# Side-chain swaps in a minibinder against an actinomycete phosphatase domain

The surface covered by this binder combines exposed loops, bearing isoleucine, phenylalanine and proline, with neighbouring strands and a scattering of charged side chains. It belongs to a phosphotyrosine protein phosphatase I domain-containing protein from Actinomycetes.

Target sequence: MTSTTTTAPTVLFVCVHNAGRSQIAAGFLDALAGDRVEVLSAGSEPKDRINTVAVEAMAEHGIDITAAVPRILTTDAVRASDAVITMGCGDACPIFPGKRYEDWELEDPAGQGIEAVRRIRDDIEERIAALFVELVPAEASEFSATIGSVAHEALGAHGFTRFEQLTRVSPAALLRIHGVGPKAVDILTEELTARSLAFAS

Starting binder, 72 residues: QSALDLFLEKHPEIFAEPETKEAFTNELSKDKYAEEYLKELEKIIKEKKGVSNAEMARILFVKLQKLKEENQ

Co-folded model of the target and the binder:
Amino acid sequence: MTSTTTTAPTVLFVCVHNAGRSQIAAGFLDALAGDRVEVLSAGSEPKDRINTVAVEAMAEHGIDITAAVPRILTTDAVRASDAVITMGCGDACPIFPGKRYEDWELEDPAGQGIEAVRRIRDDIEERIAALFVELVPAEASEFSATIGSVAHEALGAHGFTRFEQLTRVSPAALLRIHGVGPKAVDILTEELTARSLAFAS
Amino acid sequence: QSALDLFLEKHPEIFAEPETKEAFTNELSKDKYAEEYLKELEKIIKEKKGVSNAEMARILFVKLQKLKEENQ
Repeated sequence: MTSTTTTAPTVLFVCVHNAGRSQIAAGFLDALAGDRVEVLSAGSEPKDRINTVAVEAMAEHGIDITAAVPRILTTDAVRASDAVITMGCGDACPIFPGKRYEDWELEDPAGQGIEAVRRIRDDIEERIAALFVELVPAEASEFSATIGSVAHEALGAHGFTRFEQLTRVSPAALLRIHGVGPKAVDILTEELTARSLAFAS
Repeated sequence: QSALDLFLEKHPEIFAEPETKEAFTNELSKDKYAEEYLKELEKIIKEKKGVSNAEMARILFVKLQKLKEENQ
């Protein structure tokens, strides 16, 4: 059933604790990409469990990261990756040839309340959308023309082209996209229902 | 002899690991803007204090890839 036509690129997200920033990034990329990108995350000094405020913030967008477990960054994980995105990990990440490296300057969500974590989450979401569109070749949208050209373009610019992606996010995640309004979401809801699918709760 | 070779020899502690050296060589070899990029990397080495050699290598490599992306 799941189609894999080529080896999917592997993206590694690294922060200090692997409990906030990198887990939020991994959650968003998993939701957009499904099996089109292999997503890893790690920490230079991992915590023993995921940040519960980050879990709450991601749940607002229908993305469940409750099963995520922080883990130590290994040389093998870096070597296995095609792209390495660092988020304040200090000197833990070795440089190997043939890989893309980026550094994202992001606040540490540790010890912060939900409003601060939401801002960090929203920043990460925008960066993930841009990264996904760069990594995965553009595809024709599955969505009905009746959502309008503005919504089509906005969804595509944020990496949404398939109904399966919509099953992994809530309507709230789409409504944040400029150009995507309640009418487009209502139409997409109808199209999902016609296919026996639904937005994530 | 090349500007790249001189740069790598000038900072042996940063480029001690063979794979790190290979990564920088791959990005800079035959790049017509290599000398310009190397000047920017030198500025970072002079400006950043208190960072380990491994952290410096990462900072420089990320900057190098950004510079190449900007200079198509």

The binder met this surface mainly through helices 2 and 4. Each candidate made one swap in the best design so far and was compared with it. All structures and binding outcomes here were predicted by computer, and none was measured in an experiment.

## Candidate 1: Ala54→Ile

Ala54, in binder helix 4, only grazed the target's Asp91. With isoleucine there, the candidate came out far behind in the prediction.

No reliable binding arrangement emerged. A bulkier, branched side chain may not have fitted so near the target, and alanine stayed.

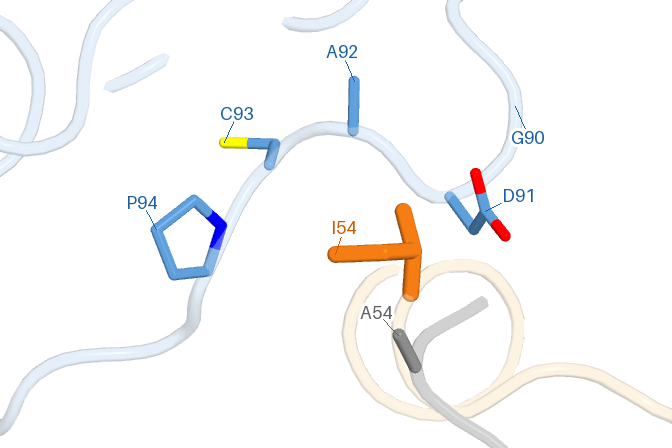
Ala54→Ile laid onto the earlier pose, with the old side chain gray, the new one orange and target residues Gly90 to Pro94 blue. Here and below, any dashes link polar atoms that lie close in one sampled model; the text follows the consensus of the predictions, so the two can differ.

## Candidate 2: Arg58→Val

Arg58, in binder helix 4, hydrogen-bonded to the target's Thr86 and Gly90 backbone, lay against Ile95 and formed a salt bridge with Asp103. The valine candidate underperformed in silico and was dropped.

Valine touched target Thr86, Cys93, Ile95 and Asp103, while nearby binder residues gained contacts with Gly90 and Asp91. These apparently could not compensate for placing a side chain that cannot hydrogen-bond in a partly polar site.

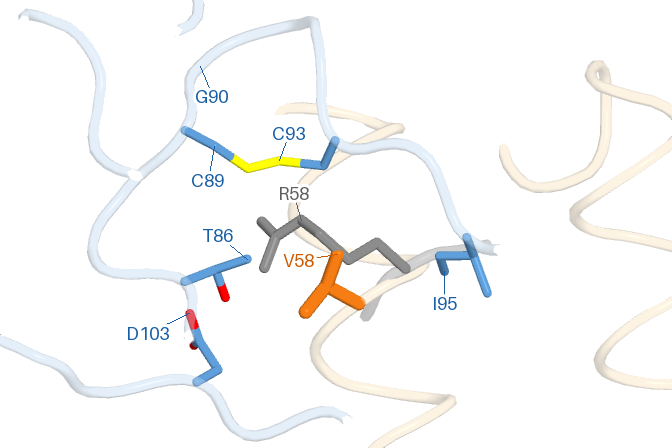
Arg58→Val beside target Thr86, Cys93, Ile95 and Asp103.

## Candidate 3: Glu19→Phe

Glu19, in binder helix 2, rested against the target's Phe96. Swapping it for phenylalanine greatly reduced predicted binding, so glutamate remained.

Two aromatic rings can stack favorably, but only at a suitable distance and angle. This candidate had no dependable pose, leaving no contacts to explain the loss.

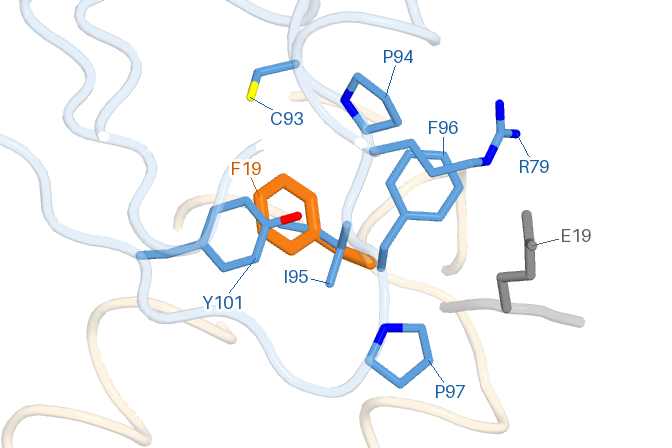
Glu19→Phe laid onto the earlier pose, near target Arg79, Ile95, Phe96 and Pro97.

## Candidate 4: Val62→Glu

Val62, in binder helix 4, sat against the target strand carrying Tyr101, Glu102 and Asp103. Glutamate came out behind in the prediction and was not kept.

The binder adopted a different pose, in which Glu62 had no consistent partner. A negative charge facing two acidic residues was probably less suitable than a compact, neutral side chain.

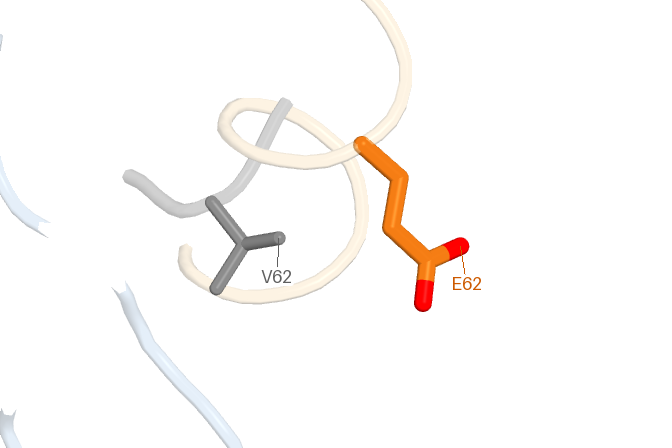
Val62→Glu with the old binder laid onto the new pose and no target residue near enough to draw.

## Candidate 5: Ala57→Tyr

Ala57, also in binder helix 4, made only glancing contact with the target's Ile95. The tyrosine version underperformed by a wide margin in silico, and alanine was retained.

The binder could not be placed with confidence. One possible reason is crowding, since a light contact does not imply room for a large ring.

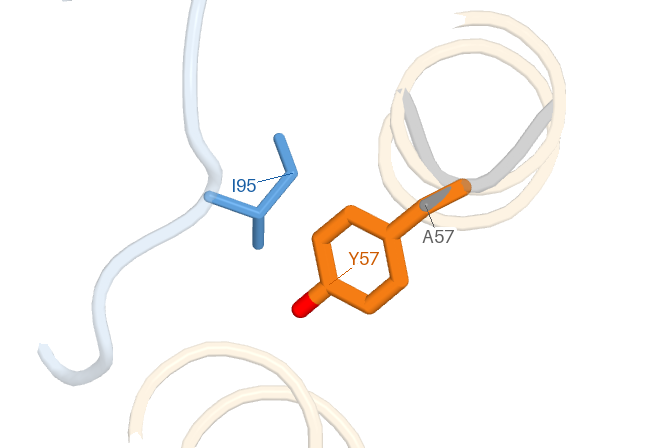
Ala57→Tyr laid onto the earlier pose, beside target Ile95.

## Candidate 6: Ala54→Tyr

Tyrosine next replaced the binder's Ala54, which brushed target Asp91. Predicted binding was sharply reduced, and the swap was discarded.

As with isoleucine, no trustworthy pose appeared. Similar losses from an aliphatic and an aromatic side chain suggested that size was the shared problem.

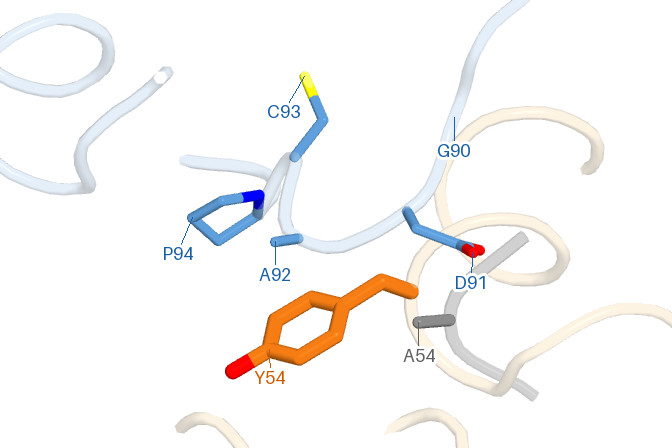
Ala54→Tyr beside target residues Gly90 to Pro94.

## Candidate 7: Glu19→Trp

The binder's Glu19, lying against target Phe96, was exchanged for tryptophan. This candidate fell far behind in the prediction and was set aside.

Its placement on the target was uncertain. Together with the phenylalanine result, this suggested that glutamate supplied something a large ring could not, perhaps charge or flexibility.

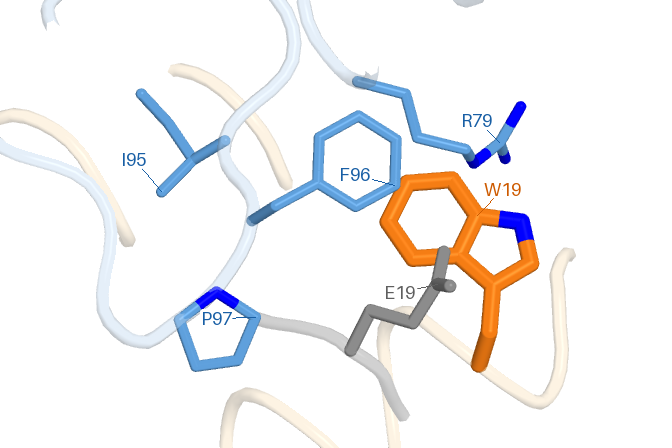
Glu19→Trp near target Arg79, Ile95, Phe96 and Pro97.

## Candidate 8: Arg58→Asn

Asparagine took the place of the binder's Arg58, which reached target Thr86, Gly90, Ile95 and Asp103. Predicted binding was essentially unchanged, so the starting sequence remained the best design so far.

Asn58 kept the Ile95 contact and hydrogen-bonded to the target's Cys93 backbone. It matched arginine without a salt bridge, whereas valine had not, implying that hydrogen bonding mattered more here than charge.

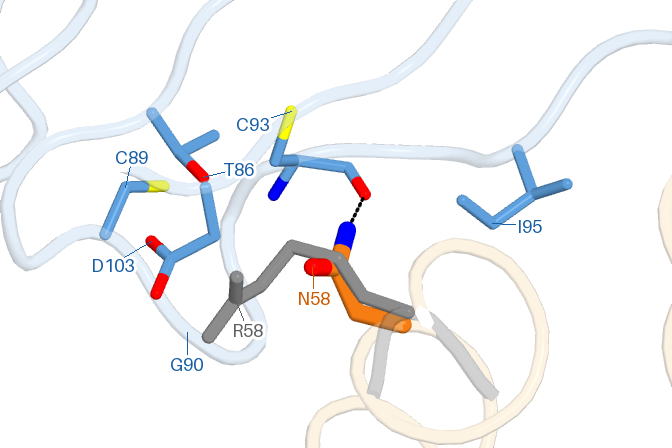
Arg58→Asn beside target Thr86, Cys93, Ile95 and Asp103.

## Candidate 9: Gln65→His

Gln65, in binder helix 4, hydrogen-bonded to the target backbone at Lys99 and Tyr101. In silico, histidine underperformed it severely, and glutamine stayed.

His65 held the bond to Tyr101 and leaned on target Arg100, but lost the bond to Lys99. Glutamine's flexible amide can donate and accept hydrogen bonds along an exposed backbone, a geometry the ring probably could not reproduce.

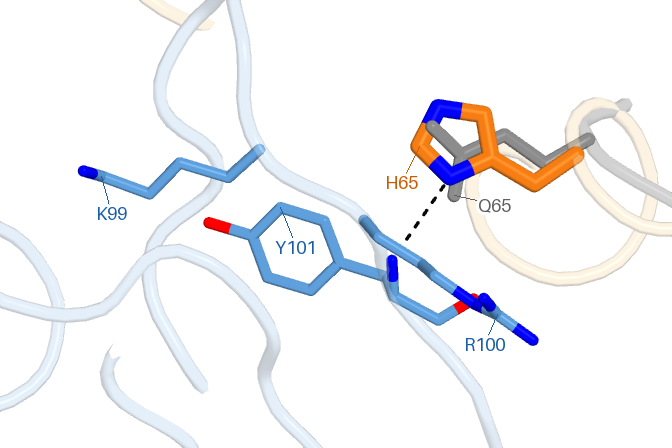
Gln65→His beside target Lys99, Arg100 and Tyr101.

## Candidate 10: Arg58→Lys

The binder's Arg58, with its polar links to target Thr86, Gly90 and Asp103 and its contact with Ile95, became lysine. The candidate came out ahead in the prediction and became the best design so far.

Lys58 preserved the Thr86 hydrogen bond, the Ile95 contact and the Asp103 salt bridge, though not the Gly90 bond. The binder's Ala54 also settled against target Asp91. The slimmer side chain may have allowed a closer fit while still satisfying polar partners.

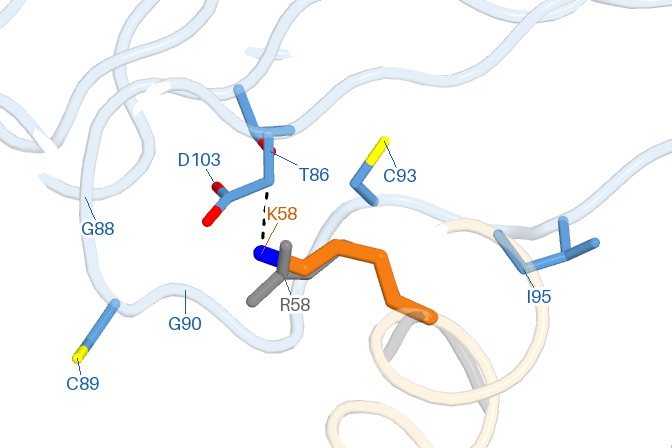
Arg58→Lys beside target Thr86, Gly90, Ile95 and Asp103.

## Candidate 11: Glu69→Lys

Glu69, near the end of binder helix 4, lay close to the target's Glu134, another negative charge. Lysine improved predicted binding and was carried forward alongside Lys58.

Lys69 formed a salt bridge with Glu134. It also sat near the target's positive Arg100, but exchanging repulsion for attraction at Glu134 seemingly outweighed that cost.

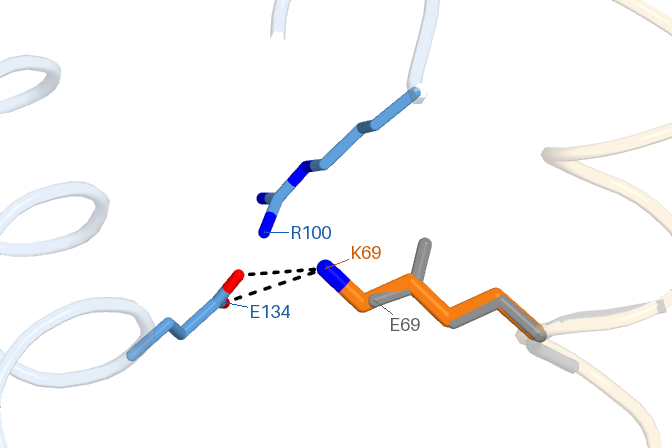
Glu69→Lys with target Arg100 and Glu134.

## Candidate 12: Ser52→Thr

Ser52, in a binder loop, touched and hydrogen-bonded to the target's Asp91. Threonine put the candidate far behind in the prediction, so serine was kept.

Thr52 only skimmed target Gly90 and Asp91. The binder's Glu55 also lost its Gly90 contact, and Lys58 its salt bridge to Asp103. An added methyl group may thus have unsettled the fit well beyond its own position.

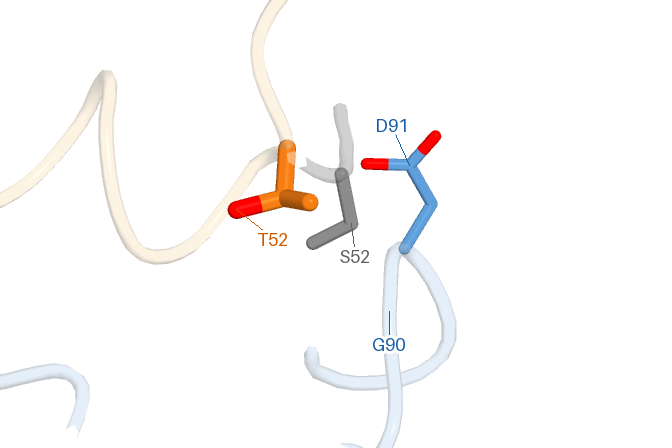
Ser52→Thr near target Gly90 and Asp91, with the old binder laid onto the new pose.

## Candidate 13: Lys58→His

In the best design so far, Lys58 hydrogen-bonded to the target's Thr86 and Cys89 backbone, pressed against Thr86 and Ile95, and paired with Asp103. Histidine outperformed it in silico and was adopted, with Lys69 retained.

His58 kept the Thr86 hydrogen bond and nestled against Thr86, Gly90 and Ile95, without the salt bridge. A compact polar ring plausibly suited this site by combining hydrogen bonding with close packing.

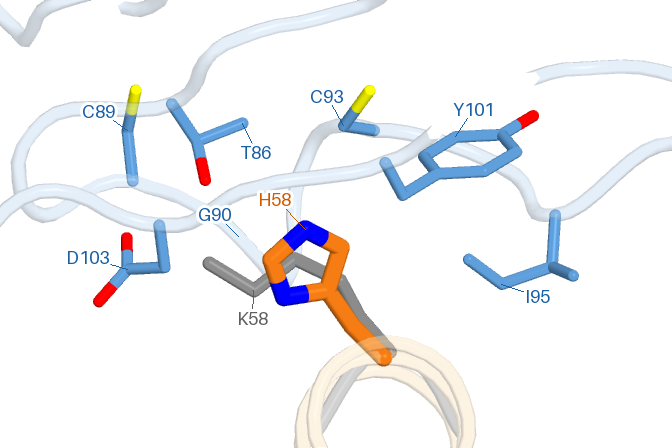
Lys58→His beside target Thr86, Gly90, Ile95 and Asp103.

## Candidate 14: Glu19→Leu

The binder's Glu19 now showed a salt bridge to target Arg79 as well as its Phe96 contact. With leucine in its place, predicted binding was greatly reduced, and the swap was rejected.

No convincing pose was obtained. Because leucine is close to glutamate in size, the missing charge seemed a likelier cause than bulk.

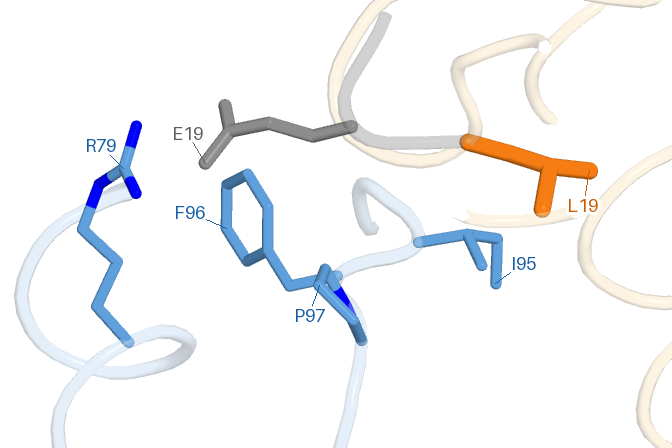
Glu19→Leu laid onto the earlier pose, near target Arg79 and Phe96.

## Candidate 15: Glu19→Trp, with His58 and Lys69

Tryptophan again replaced the binder's Glu19, this time where glutamate engaged both Arg79 and Phe96 of the target. The candidate heavily underperformed in silico and was not carried forward.

Trp19 lay against target Phe96 and Pro97 and hydrogen-bonded to the Ile95 backbone. The pose shifted: binder Pro18, Ala57 and His58 gained contacts, while Thr20 and Glu22 lost theirs with target Ile95 and Pro97. The new contacts probably could not repay the lost salt bridge and the displacement.

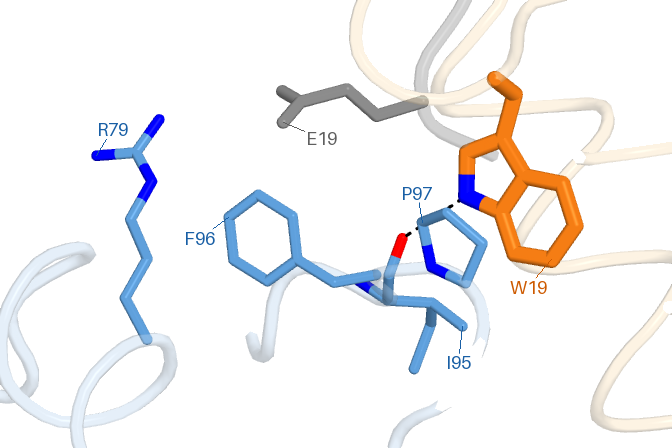
Glu19→Trp with target Arg79, Ile95, Phe96 and Pro97.

## The resulting design

The overall best was candidate 13, which differed from the start by Arg58→His and Glu69→Lys and came out far ahead of it in the prediction.

Final sequence: QSALDLFLEKHPEIFAEPETKEAFTNELSKDKYAEEYLKELEKIIKEKKGVSNAEMAHILFVKLQKLKKENQ

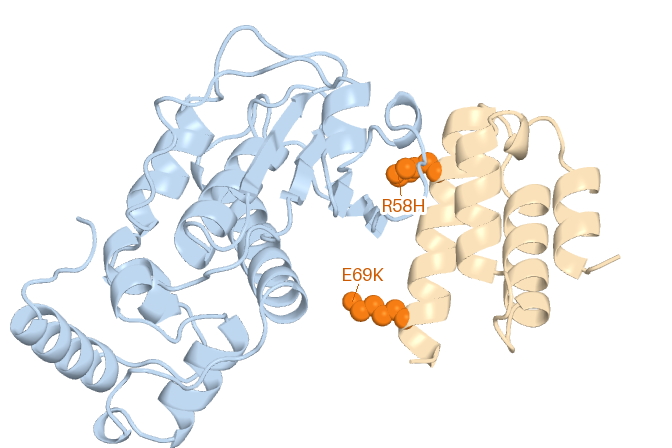
The whole final complex, with the target pale blue, the binder pale orange and the changed side chains, His58 and Lys69, as orange spheres.

## What this target wants from a binder

Along binder helix 4, the predictions favored a hydrogen-bonding side chain at position 58, best of all histidine, against target Thr86 and Ile95. They preferred valine to glutamate at 62, glutamine at 65 for the target backbone, and a positive charge at 69 facing Glu134. Binder Phe61 covered target Ile95 and Tyr101, although it was never varied.

On helix 2, the predictions favored glutamate at 19, beside target Arg79 and Phe96. The binder's Thr20, Glu22 and Ala23, also untested, completed the contact with target Ile95 and Pro97.

The changes to avoid, by these predictions, were hydrophobic replacements at binder positions 19 and 58, bulk at 54 and 57, negative charge at 62 and 69, and histidine at 65. Serine was also strongly preferred to threonine at 52, even though it was not among the final design's main contacts.